# Tuning a minibinder against an ACT domain-containing protein

The target is an ACT domain-containing protein from Oscillospiraceae.

Target sequence: MQMKQLTVFIENRLGRLEEVTETLSAANINIICISLSDTGEYGMLRMIVSQPAAAVDALAASGFSAVLGDVIAVKLPHHFGALKGLSGQLSENGIDIKYMYALTSGENAAIVIKTSDNDKAEAVLSGEHELLSAVDVYNM

Starting minibinder sequence: DEIEEMIEEFKKLSKNPEKIEVLEEYVKKKREEGSKDAERRIKAGLRAAILAVKFMGDDFTFSPN

Backbone model:
């Protein structure tokens, strides 16, 4: 099972991140986790939000540029080596991890991952790892 | 026409005919709705699609609203 990730391209200009968060808040959309990276001219803001389609609409209405993508949320046990096992399993099946970031809540740590082939990654991981649905993530 | 220029830029970048079709339908739909913020929405969506192709390849969903 895969989740929707919201990606927002923000100009490298003061206050743009605050405007994005205010836009989402005004639309009653929760930000569950967030990761920002820099592409030079634009920042790329990756988010898990409570209402992905509504978020794209609210952002577009305010003139922000956003798209949706599919990502996998994987629950991690609280011990060393869990990520190595996941990474090795994907690598053995010819799947690259494009990026990952923390989807952390108290006792229920998880990661968001994007791979070169998410459909195959989902199939490969589902037997030995706990994959989280959108409902699971929203209830963490 | 800036919107037409952006559409042509996306077509040069994308290798996915289905995404091009979805984008063109989105533009048509927003123009037909006639809202006063239609141009802003169209430009935001087109810029999103262009930047997504540049930095993410075809690995994204354009989600028309």
């Amino acid at each position: 099972m895969q989740m929707k990730q919201l990606t927002v391209f923000i100009e490298n200009r003061l206050g743009r991140l605050e405007e994005v968060t205010e836009t989402l808040s005004a639309a009653n959309i929760n930000i569950i986790c967030i990761s920002l990276s820099d592409t030079g001219e634009y920042g790329m803001l990756r988010m898990i939000v409570s209402q992905p389609a509504a978020a794209v609409d609210a952002l577009a209405a305010s003139g922000f540029s956003a798209v949706l993508g599919d990502v996998i949320a994987v629950k991690l046990p609280h011990h060393f080596g869990a990520l190595k096992g996941l990474s090795g399993q994907l690598s053995e099946n010819g799947i690259d991890i494009k990026y990952m970031y923390a989807l952390t809540s108290g006792e229920n740590a998880a990661i968001v991952i994007k791979t070169s082939d998410n459909d195959k990654a989902e199939a490969v991981l589902s037997g030995e790892h706990e994959l989280l649905s959108a409902v699971d993530v929203y209830n963490m | 026409d800036e919107i037409e220029e952006m559409i042509e830029e996306f077509k040069k970048l994308s290798k996915n005919p289905e995404k091009i079709e979805v984008l063109e339908e989105y533009v048509k739909k927003k123009r037909e709705e006639g809202s006063k913020d239609a141009e802003r929405r169209i430009k935001a969506g087109l810029r999103a699609a262009i930047l997504a192709v540049k930095f993410m390849g075809d690995d994204f969903t354009f989600s028309p609203n």

Every structure and binding outcome here is computed, and none is measured.

1. Is K29R, in the binder's second helix, a neutral change for binding? No, it is predicted to be beneficial, and the variant becomes the current lead. Neither lysine nor arginine makes lasting contact with the target here. Elsewhere, binder N65 gains a hydrogen bond to target D57, but the contacts don't show how the replacement would cause that.

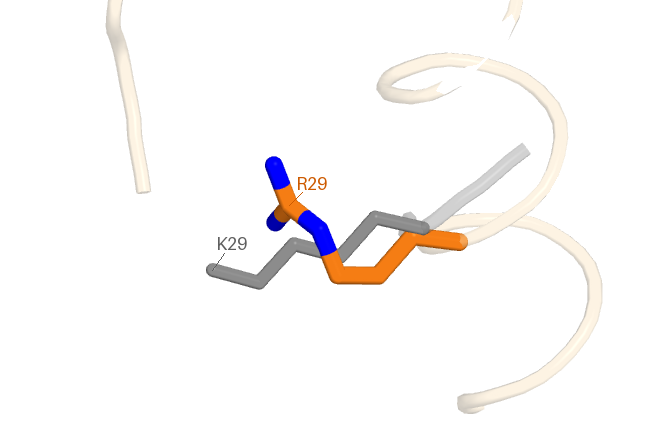
K29R, with the old side chain in gray and the new in orange; target residues, blue in close-ups, are too distant to appear here. These views use one predicted model apiece and draw its polar contacts as dashes; a bond that most other predictions lack is treated as absent in the text.

2. Do E18D, V22N, K36P and T61S enhance affinity over the current lead? No, predicted affinity is diminished, so the K29R design stays. The first three positions lie in helices and stay off the target. In the binder's tail loop, S61 keeps threonine's backbone hydrogen bond with target L68 but stops packing against it, plausibly for want of a methyl group. Binder F55 also loses target M44, though binder R41 and M56 gain contacts. No single replacement can be blamed.

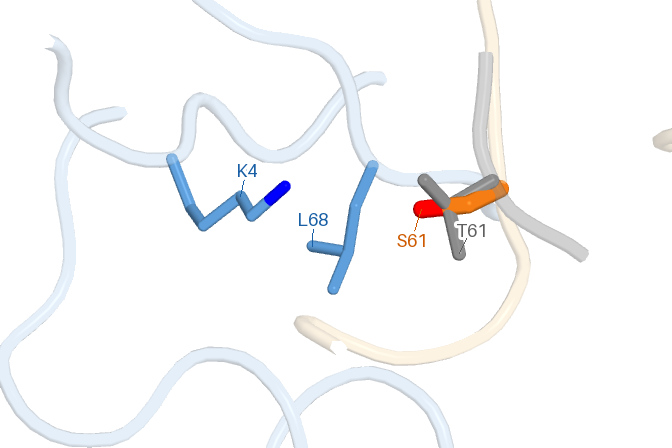
T61S beside target K4 and L68.

3. Is the pair A48S and N65I a gain-of-affinity change? No, it sharply reduces predicted affinity, leaving no reliable binding pose. In the current lead, A48 of the third helix rests against target S65 and A66, while the terminal N65 hydrogen-bonds to target D57. Serine may put a polar group in a snug spot, and isoleucine's side chain cannot hydrogen-bond.

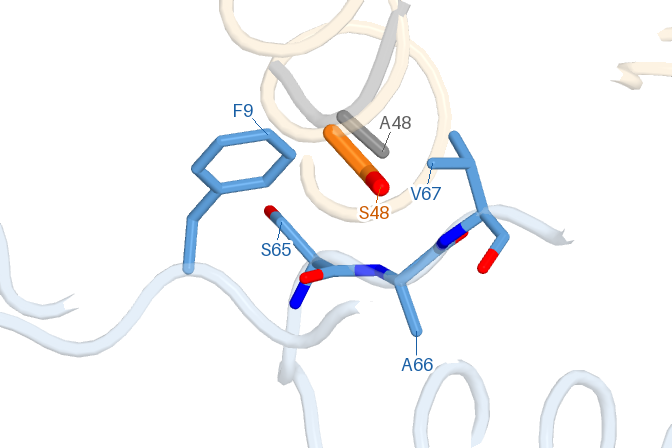
A48S, overlaid on the earlier pose, with target F9, S65, A66 and V67.

4. Is a variant with D37E, R40K and A48L, all in the third helix, predicted to bind more strongly? No, it appears to bind far more weakly and cannot be placed with confidence. Binder D37 only grazes target A61, whereas binder R40 hydrogen-bonds to that residue's backbone and lies against target G63. Lysine may not reproduce arginine's reach, and leucine may crowd the space alanine occupies.

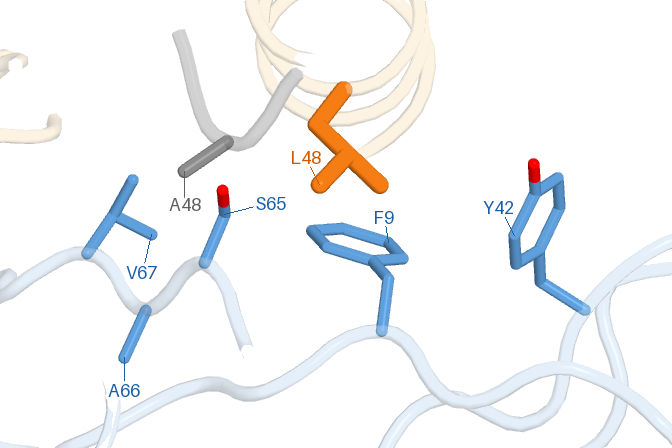
A48L among target F9, Y42, S65, A66 and V67.

5. Are D37E, A52S, F55I and T61S neutral as a set? No, they are predicted to be highly detrimental, with no dependable pose. In the current lead's third helix, A52 touches target F9 and V67, and F55 touches target T39 and M44. Adding a hydroxyl and removing an aromatic ring probably suits this largely greasy patch poorly, though the other replacements may contribute.

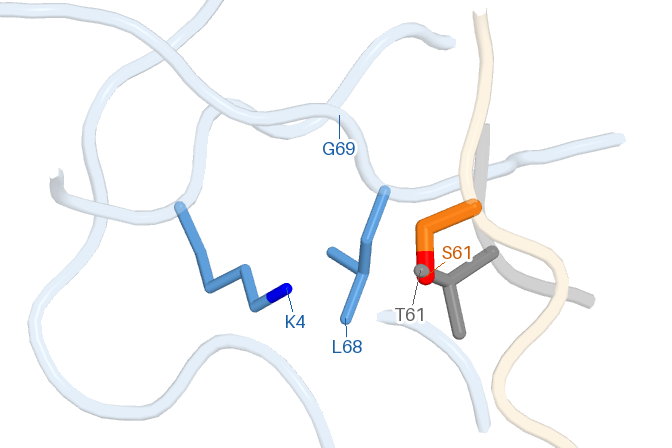
T61S near target K4, L68 and G69.

6. Does the A44I, M56K and N65Q variant show enhanced affinity? No, its computed affinity is greatly diminished and its placement uncertain. Binder A44 sits against target G63, close enough for a backbone hydrogen bond to target S65, so branched isoleucine could wedge the third helix away. Lysine brings a charge to where binder M56 meets hydrophobic target V67, and glutamine lengthens the side chain that bonds to target D57.

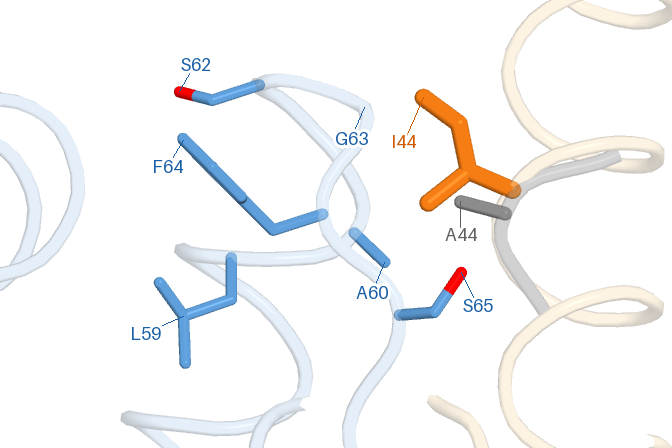
A44I, overlaid on the earlier pose, with target residues including G63, F64 and S65.

7. Do R40F and R41I together bring a gain in affinity? No, modelled affinity falls steeply, and no convincing complex forms. In the current lead, both arginines meet target A61 at the end of a target helix, and binder R40 hydrogen-bonds to its backbone. Such helix ends expose carbonyl oxygens, which likely suit arginine better than hydrophobic side chains with no hydrogen bond to donate.

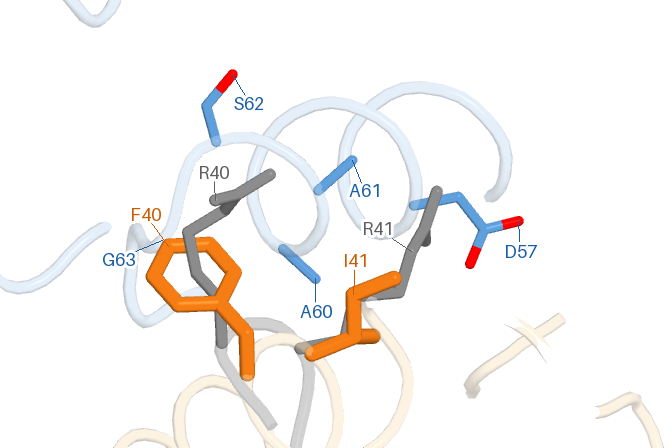
R40F and R41I facing target D57, A60, A61, S62 and G63.

8. Is the F55H, M56Y and T61E variant predicted to bind more strongly? Yes, it appears to, and it becomes the current lead. At the end of the third helix, H55 keeps phenylalanine's contact with target M44 and trades target T39 for a hydrogen bond to target Y42. Binder Y56 gives up methionine's contact with target V67, hydrogen-bonding to target T7 and R46 and lying against target Y99. In the tail, E61 keeps its hold on target L68 and adds a salt bridge to target K4. Binder R40 slips off target G63, but the new polar pairings plausibly outweigh that, and the credit belongs to the set.

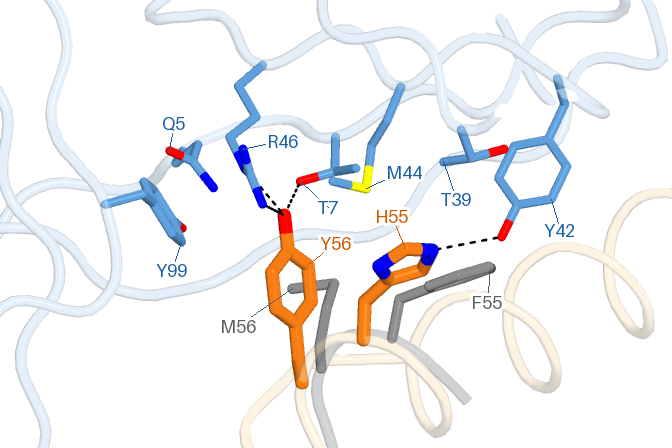
M56Y and F55H with target residues including T7, Y42, M44, R46 and Y99.

9. Is R47E, in the third helix, neutral as far as binding goes? No, it is predicted to be strongly detrimental. Arginine only brushes target Y42 and S65, while glutamate packs against and hydrogen-bonds to that serine, and binder R40 regains target G63. These contacts don't explain the loss. Charge reversal may be responsible, since electrostatic effects reach beyond direct contact.

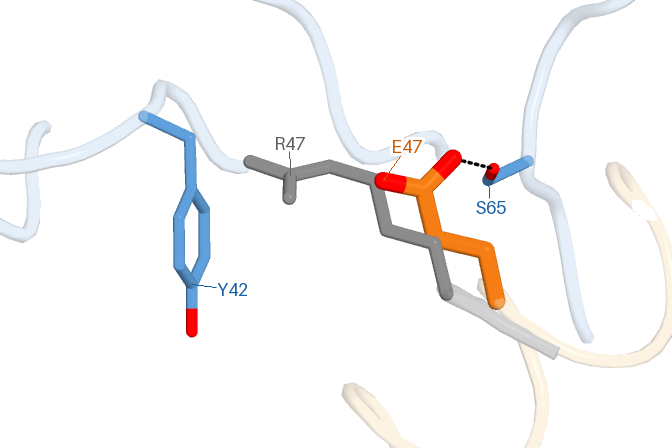
R47E beside target Y42 and S65.

10. Do R41L, H55L and F62M enhance affinity over the current lead? No, expected affinity is much diminished, with no trustworthy pose. Binder R41 hydrogen-bonds to the backbone of target A61, and binder H55 to target Y42. Leucine's side chain can do neither job, which may account for the drop. The tail's F62 only skims target V67, so it has less contact to lose.

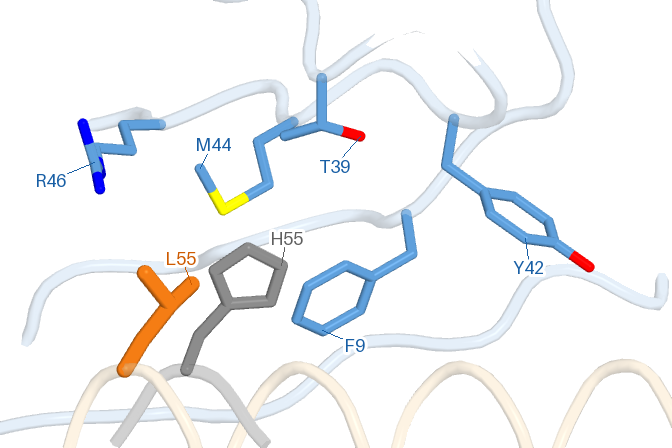
H55L among target F9, T39, Y42, M44 and R46.

11. Is combining R47K, A48H, D59Y and E61Q a gain-of-affinity change? No, predicted affinity drops far, and the binding mode is unresolved. In the tail, D59 and E61 form salt bridges with target K114 and K4 respectively, and their replacements carry no charge. Histidine may also be too bulky for binder position 48, so this step cannot tell us whether lysine works at 47.

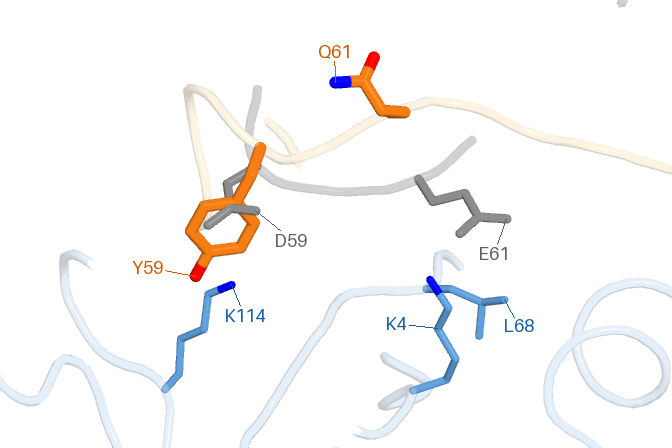
E61Q and D59Y, overlaid on the earlier pose, with target K4, L68 and K114.

12. Is the L23M, D37E, F62L and S63V variant predicted to bind more strongly? Yes, it appears stronger and takes over as the current lead. Where the tail's S63 has no stable contact, valine settles against target A53, V56 and L68, a hydrophobic patch. Binder M23 stays off the target, E37 just reaches target A61, and L62 skims target V67 as phenylalanine does. Binder R41 also gains a salt bridge to target D57, and R40 returns to target G63. Valine is a tempting explanation, but it is not tested alone.

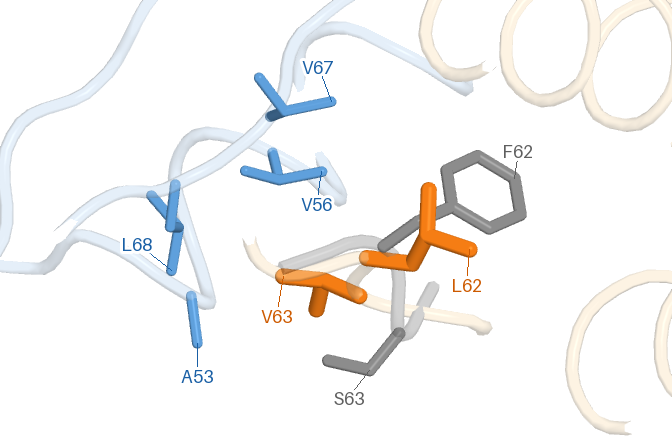
S63V and F62L with target A53, V56, V67 and L68.

13. Are R47I, A48V, L51F and N65S neutral for binding? No, they are computed to be very detrimental, and the pose shifts. Binder I47 trades arginine's hydrogen bond to the backbone of target F9 for packing against target F9 and Y42. Binder V48 and F51 now reach target T7, and the terminal residue moves from target D57 to A60. Meanwhile binder R40 loses target A61 and G63, R41 loses its salt bridge, and binder E2 and E37 approach target glutamates. The new packing seems to come at the expense of established anchors.

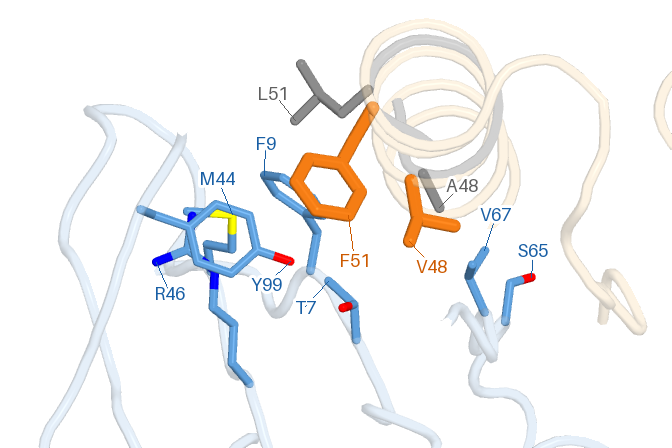
A48V and L51F, with the old binder overlaid on the new pose, near target T7, F9, M44, V67 and Y99.

14. Does the R41H, A44H, L51I and F60I variant show enhanced affinity? No, predicted affinity is severely diminished, with no credible pose. Histidine is probably a poor stand-in for binder R41's salt bridge to target D57, and too large where binder A44 meets target G63. The isoleucines also reshape the side chains that lie against target F9 and Y42 (binder L51) and target V67 (binder F60).

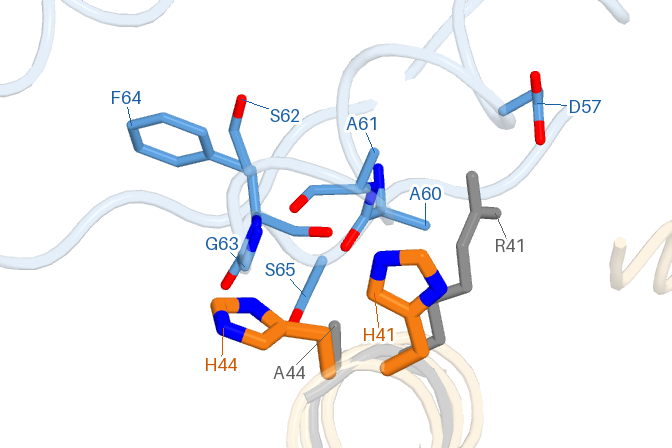
A44H and R41H, overlaid on the earlier pose, with target residues including D57, A61, G63 and S65.

15. Do E37D, R47Y, A48R and E61Q bring a gain in affinity? No, they greatly reduce modelled affinity and leave the pose in doubt. Arginine is likely too long for the place of binder A48 against target S65 and A66. Tyrosine may forfeit binder R47's hydrogen bond to target F9, and glutamine removes the charge paired with target K4. Binder E37 has only slight contact at stake.

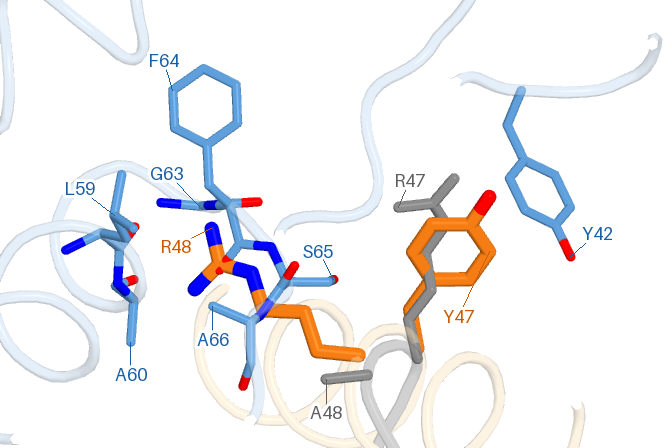
A48R and R47Y, overlaid on the earlier pose, with target residues including Y42, S65 and A66.

16. Is the R41L, A48I and N65R variant predicted to bind more strongly? No, it appears much weaker and has no well-defined pose. Binder R41 and N65 both engage target D57, so that aspartate has its partners changed at once. Isoleucine also adds bulk against target S65 and A66, again suggesting little room at binder position 48.

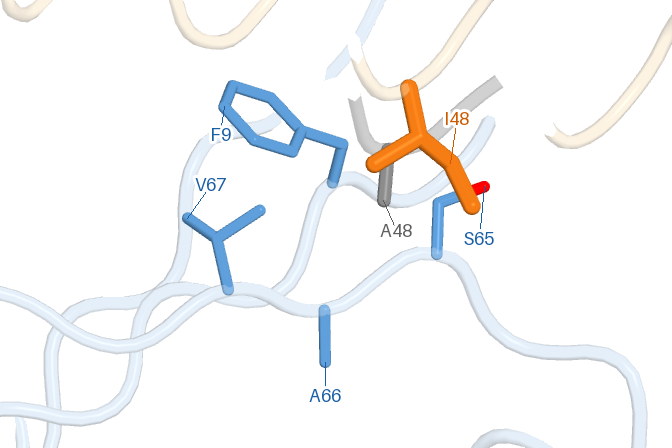
A48I beside target F9, S65, A66 and V67.

17. Is the pair G45A and P64L a neutral change? No, it is predicted to be beneficial, and both replacements are kept. Neither position holds a contact with the target before or after, so contacts offer no explanation. Alanine favors helices more than glycine does and may steady the third helix, while losing proline may let the tail settle more easily.

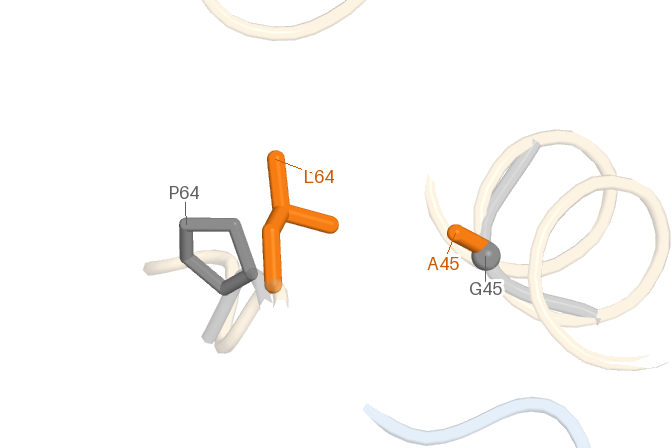
G45A and P64L, with no target residue near enough to draw.

The best design comes from step 17 and is predicted to bind far better than the start. It carries K29R, F55H, M56Y, T61E, L23M, D37E, F62L, S63V, G45A and P64L.

Final sequence: DEIEEMIEEFKKLSKNPEKIEVMEEYVKRKREEGSKEAERRIKAALRAAILAVKHYGDDFELVLN

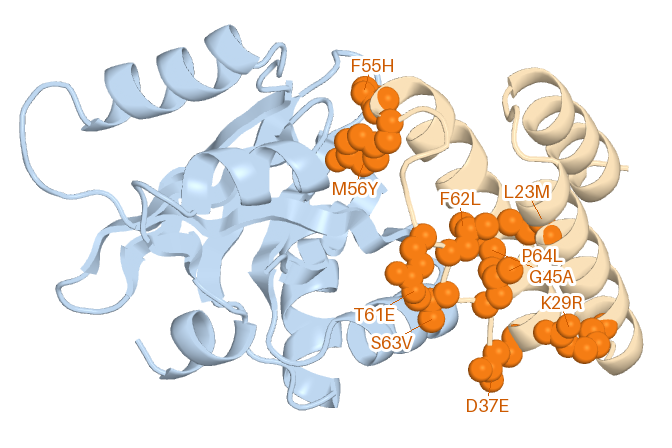
The whole final complex, with the target in pale blue, the binder in pale orange and side chains that differ from the start as orange spheres.

The predictions favor a binder that grips this target with its third helix and tail. Along the helix, they favor arginines at 40 and 41 for target A61 and D57, arginine at 47, and alanines at 44 and 48, where the helix runs close to target G63, S65 and A66. Hydrophobic L51 and A52 cover target F9. The hydrogen-bonding rings of H55 and Y56 suit target Y42, T7 and R46.

In the tail, they favor acidic side chains at 59 and 61 for target K114 and K4, with the backbone of 61 paired to target L68. Hydrophobic residues at 60 and 63 cover target V67, V56 and L68, and asparagine at 65 bonds to target D57.

The clearest thing to avoid is glutamate at binder position 47, which is predicted to do great harm on its own. The predictions also disfavor bulk at 44, anything larger or more polar than alanine at 48, and the loss of the arginines at 40 and 41 or the tail's negative charges, though these warnings all come from replacements made in combination.